# Nanobody replacements against UPF0223 protein str0998

The target is UPF0223 protein str0998 from Streptococcus thermophilus.

Target sequence: MTKGNYSYPLDPSWSTEEITTVLHFLSQVEKAYESKVDRDQLLEAYKAFKTVVPGKASEKQLDKAFQEASGFSTYQAVRAAKAKEKGFVTLGK

Starting nanobody, numbered sequentially along the chain: QVQLQESGGGLVQAGGSLRLSCAASGYTFSGNLTGWYRQAPGKEREFVAAILSYRITVYADSVKGRFTISRDNAKNTVYLQMNSLKPEDTAVYYCAAIRDIGRGPRTYWGQGTQVTVSS

In silico complex, binder last:
Amino acid sequence: MTKGNYSYPLDPSWSTEEITTVLHFLSQVEKAYESKVDRDQLLEAYKAFKTVVPGKASEKQLDKAFQEASGFSTYQAVRAAKAKEKGFVTLGK
Amino acid sequence: QVQLQESGGGLVQAGGSLRLSCAASGYTFSGNLTGWYRQAPGKEREFVAAILSYRITVYADSVKGRFTISRDNAKNTVYLQMNSLKPEDTAVYYCAAIRDIGRGPRTYWGQGTQVTVSS
């Protein structure tokens, strides 16, 4: 059985463009778990995400909140992408 | 080409409800990030809600608990159910489709639909 919709709170200080950048990255992480995502596209989205969330502590807090809301780990998705030279990331369990 | 068409806006009294629709041609909402943004007169366009590629939904704090974004893949349509409307929700509402064309994400906008909430 698939789980229902997930809801994730945003940082109220982010601009509209920053929110879109963060959501695009989270969308790529979701793709890794729900289907598959191109390794380079995930890492490009991560790079853009890091311009919005540059600190490791903030990133870890976001990953924890996202994982609690969705069951998906941004850390594991990025780690899996970095371990590949090309191709798709698939994390479905 | 990508074309987005919003509908369902109108005039409603505070506390009322509206349901916005965004239909697409040249674009498939399933598997893609889609959002709703709004712009009140004299203000910058602001984020309202998004549904990610599959299931995850995200809301601005100002609408959380009152608005619900959803997607009907069979109709290739995204919805925004707006409940407990307030005068500060008055704005033009825009559907936004975000597609990655290999050089990062690109945002496509609809024409907008006016929502007016009277006190």

None of these binders has been made or tested, so every structure and binding effect is a computed prediction.

Round 1. In the binder's CDR2 loop, Tyr54 lies against target Glu30, Lys31, Glu34 and Ser35, while Arg55 touches target Tyr6 and forms a salt bridge with Glu34. After Tyr54 to Phe and Arg55 to Thr, does the binder bind more or less avidly? Apparently neither; predicted binding looks unchanged, and the starting design remains the baseline. Phe54 keeps the tyrosine's contacts, while Thr55 retains only a backbone hydrogen bond to target Glu30, suggesting that the hydroxyl and the salt bridge are dispensable.

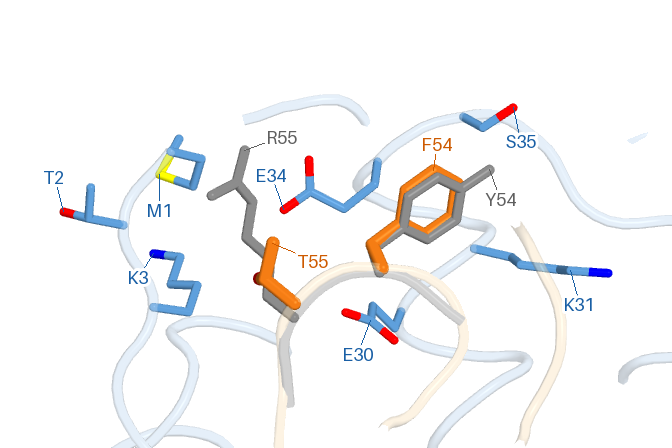
Tyr54 to Phe and Arg55 to Thr, with old side chains gray, new ones orange and target residues, including Glu30 and Glu34, blue. In every panel, a dashed line is a polar contact in that particular model; the discussion ignores those that don't recur across predictions.

Round 2. Binder Leu52 rests on target Leu23, Leu26 and Ser27, while Ile98 in CDR3 grazes target Thr20 and His24. Does binding get worse or better with Leu52 to Asn and Ile98 to Ala? Far worse, the prediction says. The variant cannot be placed reliably on the target, so its contacts are unknown. A polar amide plausibly suits the leucine patch poorly, though shortening residue 98 may contribute.

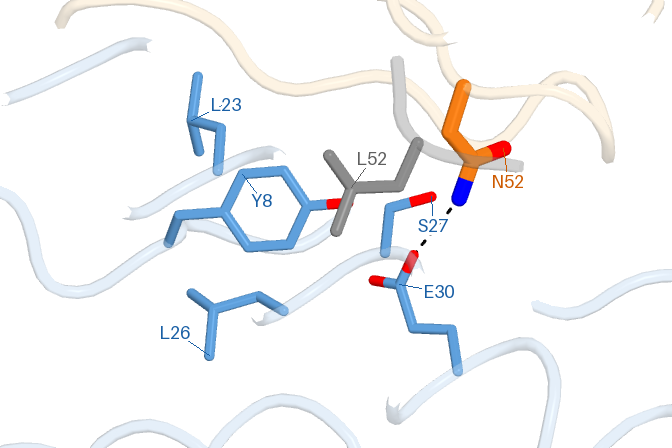
Leu52 to Asn beside target Leu23, Leu26 and Ser27.

Round 3. Binder Ser53 hydrogen-bonds to target Ser27 and Glu30 and touches Lys31; Asp100 in CDR3 hydrogen-bonds to target His24 and touches Gln41. Where does Ser53 to Asp with Asp100 to Leu belong: stronger binder, weaker binder or no change? A far weaker binder, as modelled. Asp53 gains a salt bridge with target Lys31 but sits near the negative Glu30, and Leu100 touches His24 without a hydrogen bond. Charge repulsion, lost polar contacts or both could be responsible.

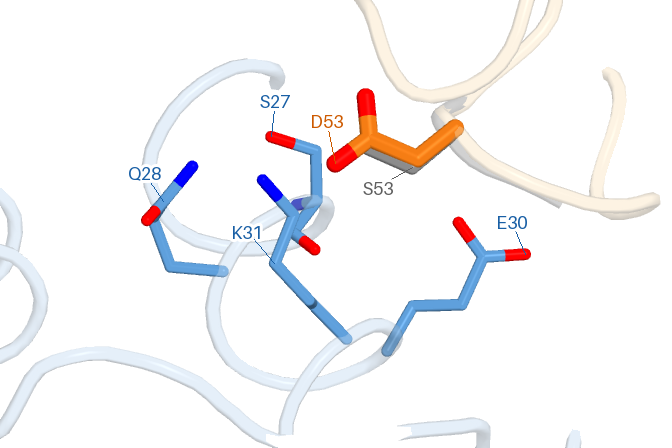
Ser53 to Asp beside target Ser27, Glu30 and Lys31.

Round 4. Binder Arg55 pairs with target Glu34, and Thr57 forms backbone-to-backbone hydrogen bonds with Tyr6 and Tyr8 in the target's N-terminal loop. What is the binding outcome of Arg55 to Glu with Thr57 to Leu? A slight predicted reduction. Glu55 loses the salt bridge, and Leu57 trades the backbone pairing for contacts with target Gly4 and Ser7. Either the charge reversal beside an acidic surface or the altered fit along the loop may explain the cost.

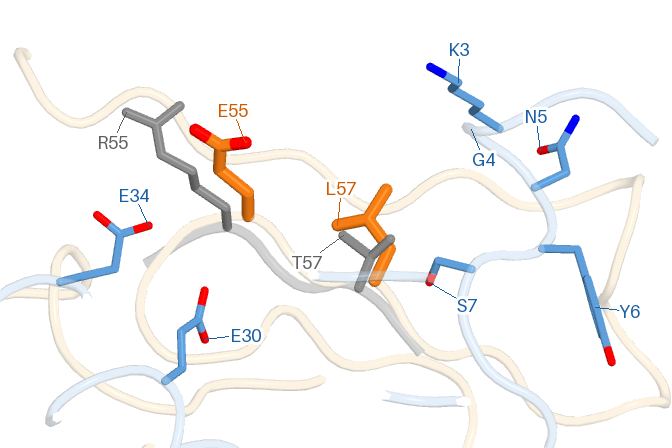
Arg55 to Glu and Thr57 to Leu near target Gly4, Tyr6, Ser7 and Glu34.

Round 5. Binder Ser53 uses its hydroxyl to hydrogen-bond to target Ser27. Compare the Ser53 to Glu variant with the baseline: which binds more tightly? Neither; they look equivalent in the prediction. Glu53 leans on target Ser27, hydrogen-bonds to Gln28 and keeps the backbone bond to Glu30. Negative charge therefore seems tolerable here, perhaps because glutamate can carry it farther from Glu30 than aspartate can.

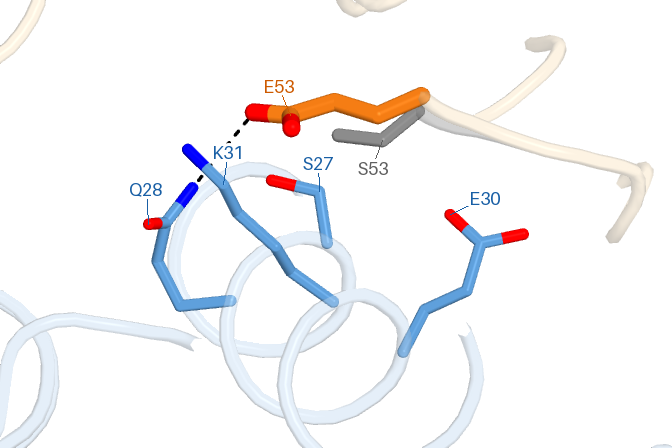
Ser53 to Glu beside target Ser27, Gln28 and Glu30.

Round 6. Binder Ile56 nestles among target Tyr6, Glu30, Phe66, Ser70 and Phe72, and Asp100 meets target His24 and Gln41. After Ile56 to Ala and Asp100 to Phe, is binding more or less avid? Far less avid, it seems from the model. Ala56 keeps only its backbone bond to Glu30, and Phe100 touches His24 without hydrogen-bonding to it. Emptying a largely aromatic pocket is probably costly, but that effect cannot be separated from the replacement at 100.

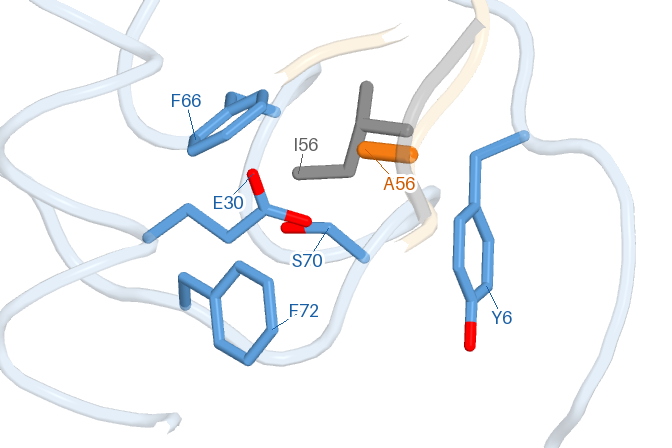
Ile56 to Ala among target Tyr6, Phe66, Ser70 and Phe72.

Round 7. Gly31, in the binder's CDR1, hydrogen-bonds through its backbone to target Lys31. Does Gly31 to Glu make binding worse or better? Most likely neither, by the prediction. Glu31 makes the same backbone bond and forms no salt bridge with the lysine, so its side chain appears to add little.

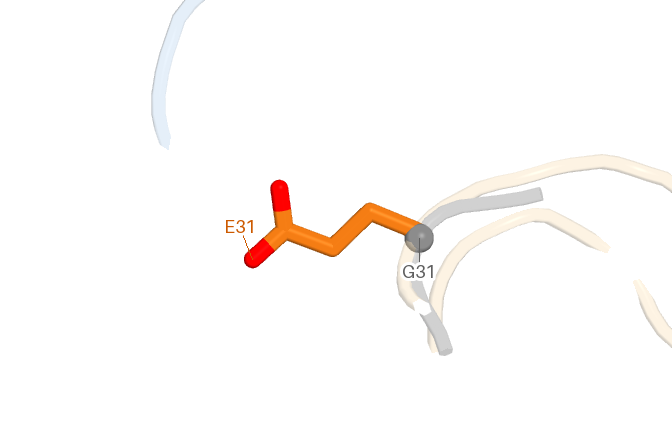
Gly31 to Glu, with no target residue near enough to be drawn.

Round 8. Binder Ser53 bonds to target Ser27 through its hydroxyl, and to Ser27 and Glu30 through its backbone. Which bin takes Ser53 to Ala: stronger binder, weaker binder or no change? Stronger binder, as predicted, and this variant becomes the baseline. Ala53 gives up the hydroxyl bond but keeps both backbone bonds and the contact with target Lys31. No new contact explains the gain; possibly a methyl group is easier to bury than a hydroxyl, which must shed water.

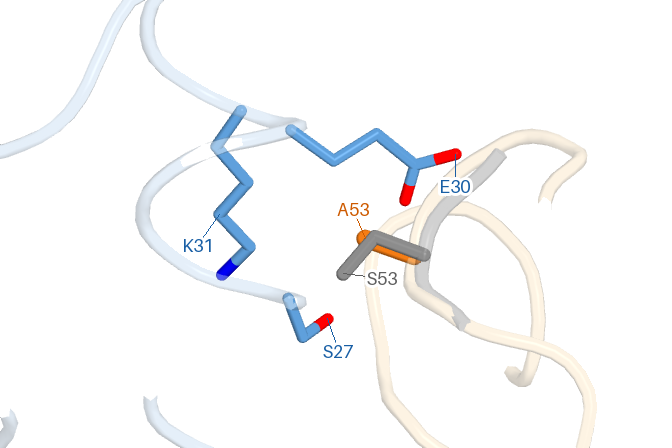
Ser53 to Ala beside target Ser27, Glu30 and Lys31.

Round 9. Binder Asn32 in CDR1 only brushes target Lys31, while Tyr54 covers target Glu30, Lys31, Glu34 and Ser35. What is the outcome of Asn32 to Tyr with Tyr54 to His? No meaningful shift in computed binding. Tyr32 stays at the margin, and His54 covers much the same surface as before, with a hydrogen bond to Ser35. A smaller, more polar ring apparently serves about as well.

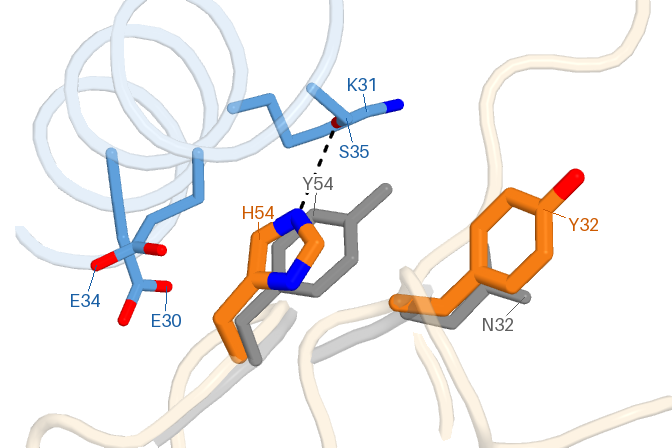
Tyr54 to His and Asn32 to Tyr near target Lys31, Glu34 and Ser35.

Round 10. Binder Tyr54 lies along the target helix around Lys31, and Gly102 in CDR3 scarcely reaches target Glu44. Which binds more tightly, the baseline or the variant with Tyr54 to Phe and Gly102 to Arg? Neither; they are modelled as about equal. Phe54 preserves the ring's contacts, and Arg102 finds no lasting partner. An opposite charge nearby evidently does not guarantee a salt bridge.

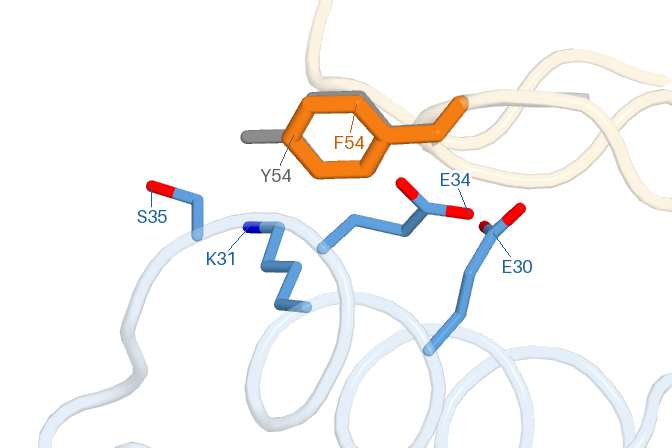
Tyr54 to Phe beside target Glu30, Lys31, Glu34 and Ser35.

Round 11. Binder Arg103 in CDR3 has only a glancing contact with target Glu44, whereas Tyr54 sits against target Glu30, Lys31, Glu34 and Ser35. After Tyr54 to Phe and Arg103 to Leu, does the binder hold on more or less avidly? Apparently neither; expected binding is about the same. Phe54 again matches tyrosine, and Leu103 makes no stable contact, suggesting that this part of CDR3 contributes little directly.

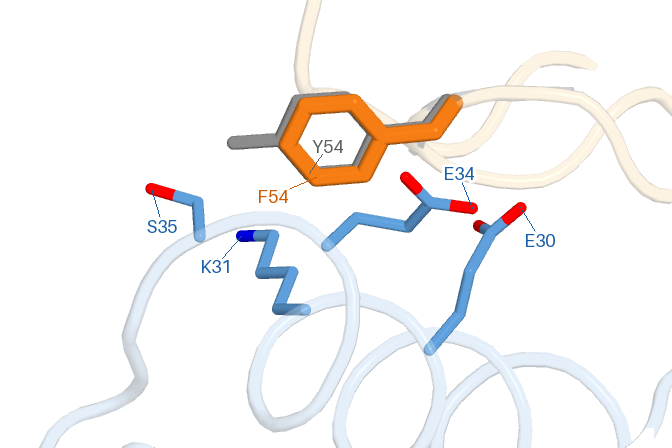
Tyr54 to Phe with target Glu30, Lys31, Glu34 and Ser35.

Round 12. Binder Val58 in CDR2 sits on a hydrophobic patch of target Tyr8, Leu10 and Leu23, while Gly102 skims target Glu44. Is binding worse or better with Val58 to Ile and Gly102 to Arg? Slightly better, the model suggests, and both replacements join the baseline. Ile58 touches Tyr8 and Leu23, Arg102 has no steady partner, and binder Ile98 and Trp109 settle against target Thr20 and Thr16, respectively. Isoleucine may fill the patch better, since Arg102 brings no evident gain in round 10, but neither replacement is tried alone.

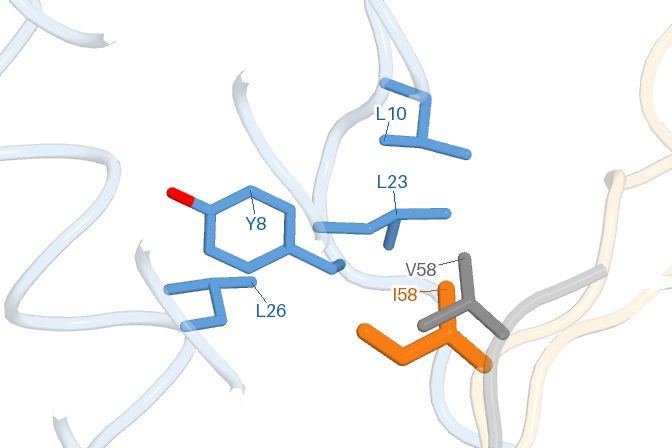
Val58 to Ile beside target Tyr8, Leu10, Leu23 and Leu26.

Round 13. Binder Phe29 in CDR1 has no consistent contact with the target, and Ile98 now rests on target Thr20. Does Phe29 to Leu with Ile98 to Val give a stronger binder, a weaker binder or no change? A stronger binder, by prediction, and both are carried into the baseline. Leu29 also stays off the target, while Val98 touches target His24 in place of Thr20. These contacts do not explain the gain, which might reflect how the binder's loops settle.

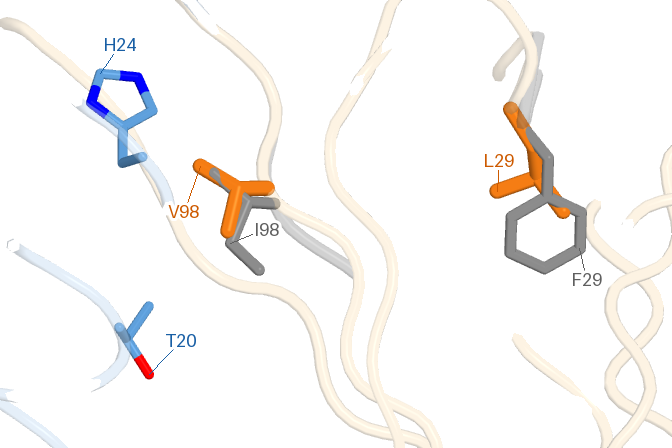
Ile98 to Val and Phe29 to Leu, with target Thr20 and His24.

Round 14. In this baseline, binder Ile56 fits against target Glu30, Ser70 and Phe72, and Tyr54 still covers the surface around target Lys31. What comes of Tyr54 to Phe with Ile56 to Gly? A reduction in predicted binding. Phe54 keeps its contacts, but Gly56 retains only the backbone bond to Glu30. Because Phe54 is tolerated in other rounds, the likelier cause is the missing isoleucine side chain, perhaps compounded by glycine's flexibility.

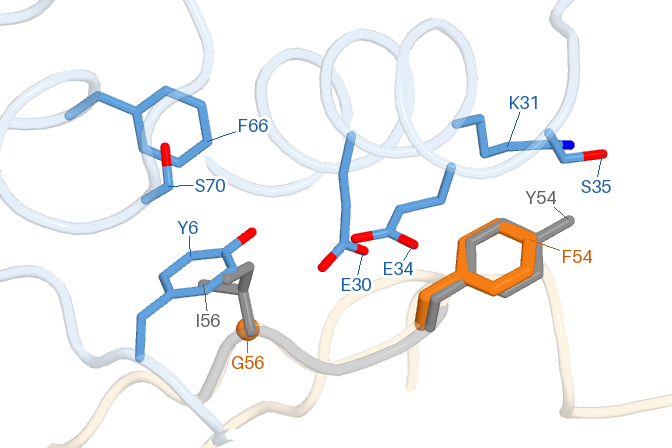
Tyr54 to Phe and Ile56 to Gly near target Glu30, Lys31, Phe66 and Ser70.

Round 15. Binder Arg55 now bonds through its backbone to target Glu30 and pairs with Glu34, both of which Tyr54 also touches. Set Tyr54 to Phe with Arg55 to Thr against the current baseline: which binds more tightly? Neither; the predictions look equivalent. Phe54 sits as before, and Thr55 loses the salt bridge while making backbone bonds to target Thr2 and Glu30. As in round 1, positive charge here seems optional.

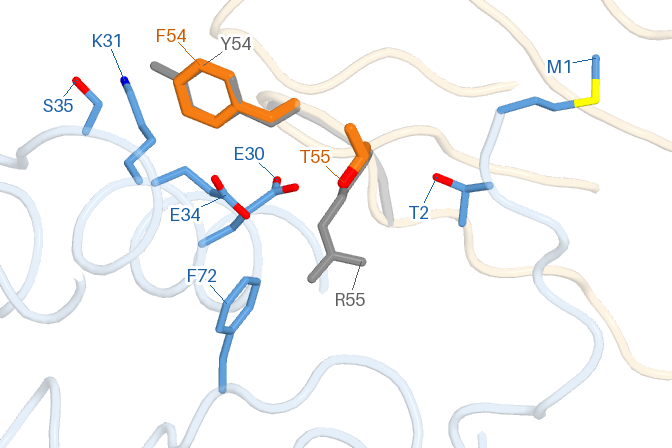
Tyr54 to Phe and Arg55 to Thr near target Thr2, Glu30 and Glu34.

Round 16. Binder Asp100 hydrogen-bonds to target His24, lies against His24 and Gln41, and now forms a salt bridge with Lys31. After Asp100 to Ser, is binding more or less avid? Less avid, it seems from the prediction. Ser100 keeps only the hydrogen bond to His24, probably because it is too short to reach the neighboring polar residues as well.

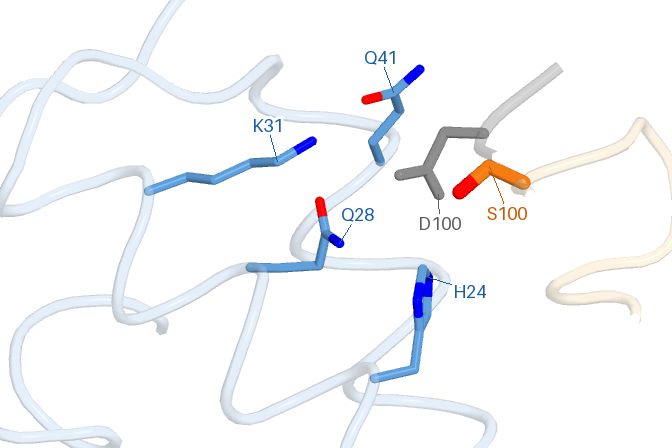
Asp100 to Ser beside target His24, Lys31 and Gln41.

Round 17. The baseline retains Asp100, in contact with target His24, Lys31 and Gln41. Does binding get worse or better with Asp100 to Asn? Most likely neither, as computed. Asn100 loses the salt bridge but hydrogen-bonds to target His24, Gln28 and Gln41, and still rests against Gln41. Taken with the serine result, this suggests that reach and hydrogen bonding matter more here than charge.

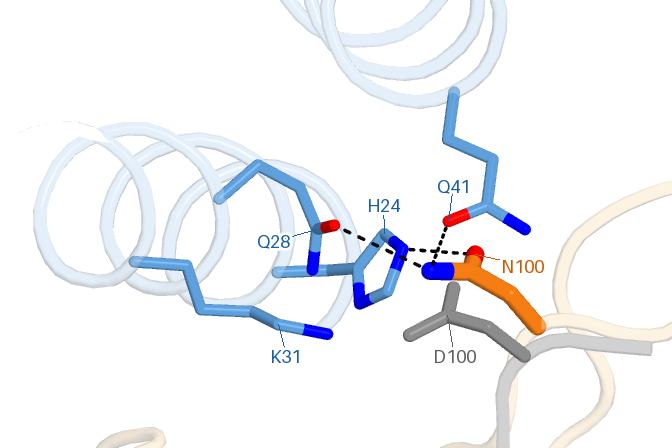
Asp100 to Asn beside target His24, Gln28 and Gln41.

Round 18. Binder Arg55 pairs with target Glu34, and Ile58 now covers target Tyr8, Leu10 and Leu23. Is Arg55 to Asp with Ile58 to Val a stronger binder, a weaker binder or no change? A weaker binder, in the model. Asp55 puts negative charge close to Glu34, while Val58 touches the same residues as isoleucine. Repulsion is a plausible cause, consistent with round 4, though the smaller side chain at 58 may share the blame.

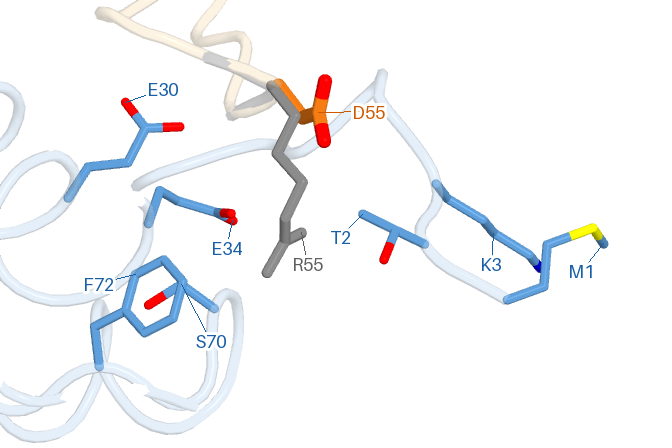
Arg55 to Asp near target Lys3, Glu30 and Glu34.

Round 19. Binder Tyr54 spans target Glu30, Lys31, Glu34 and Ser35, and Pro105 in CDR3 leans on target His24. What is the binding outcome of Tyr54 to Gln with Pro105 to Arg? No meaningful predicted shift, so the baseline stands. Gln54 keeps those partners except Ser35, while Arg105 forms a salt bridge with target Glu17, hydrogen-bonds to Thr21 and touches Thr20 and His24. The cost of immobilizing and dehydrating arginine may cancel these gains, or the two replacements may offset each other.

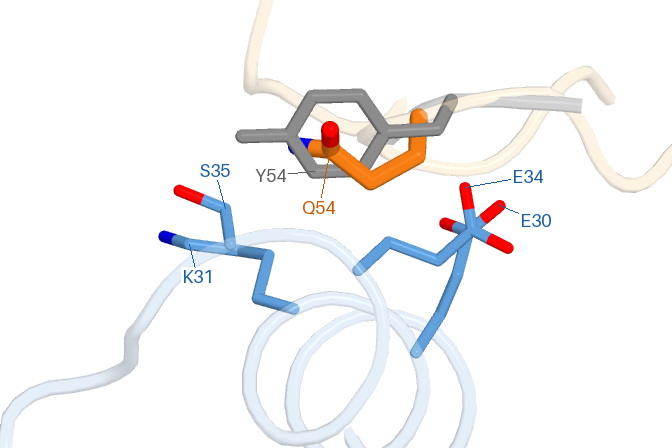
Tyr54 to Gln beside target Glu30, Lys31, Glu34 and Ser35.

The best design overall is the baseline from round 13, which is predicted to bind far better than the starting nanobody. It carries Phe29 to Leu, Ser53 to Ala, Val58 to Ile, Ile98 to Val and Gly102 to Arg.

Final sequence: QVQLQESGGGLVQAGGSLRLSCAASGYTLSGNLTGWYRQAPGKEREFVAAILAYRITIYADSVKGRFTISRDNAKNTVYLQMNSLKPEDTAVYYCAAVRDIRRGPRTYWGQGTQVTVSS

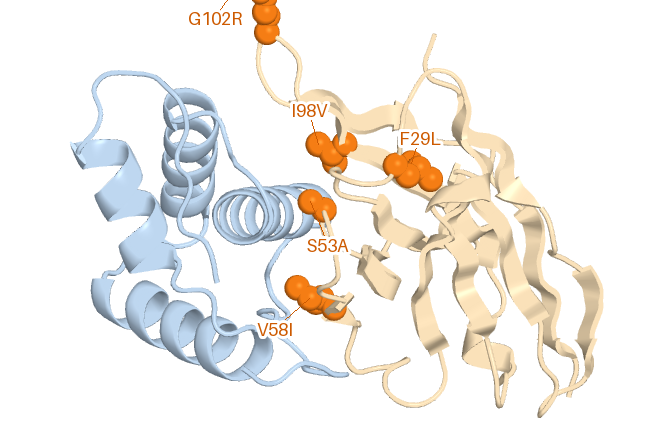
The final complex, with the target pale blue, the binder pale orange and side chains that differ from the start as orange spheres.

The predictions favor a binder whose CDR2 combines hydrophobic packing with backbone hydrogen bonds from residues 53 through 56 to target Glu30. They favor substantial nonpolar side chains at binder positions 52, 56 and 58: leucine against target Leu26, isoleucine against Ser70 and Phe72, and isoleucine against Tyr8, Leu10 and Leu23, although this evidence comes from paired replacements. Single replacements support alanine at binder position 53 and aspartate or asparagine at 100, facing target His24 and Gln41. Binder Leu33, Tyr37 and Phe47 extend the interface along the target helix, but are never varied.

Binder Leu29 and Val98 are favored as a pair, for reasons the contacts leave open. Position 54 appears to accept several sizeable side chains, 55 can do without its positive charge, and 31, 32, 102 and 103 show little sign of mattering. The predictions argue against shrinking binder position 56 or putting serine at 100 and, less certainly, against a polar residue at 52, aspartate at 53, an acidic residue at 55 or a hydrophobic one at 100.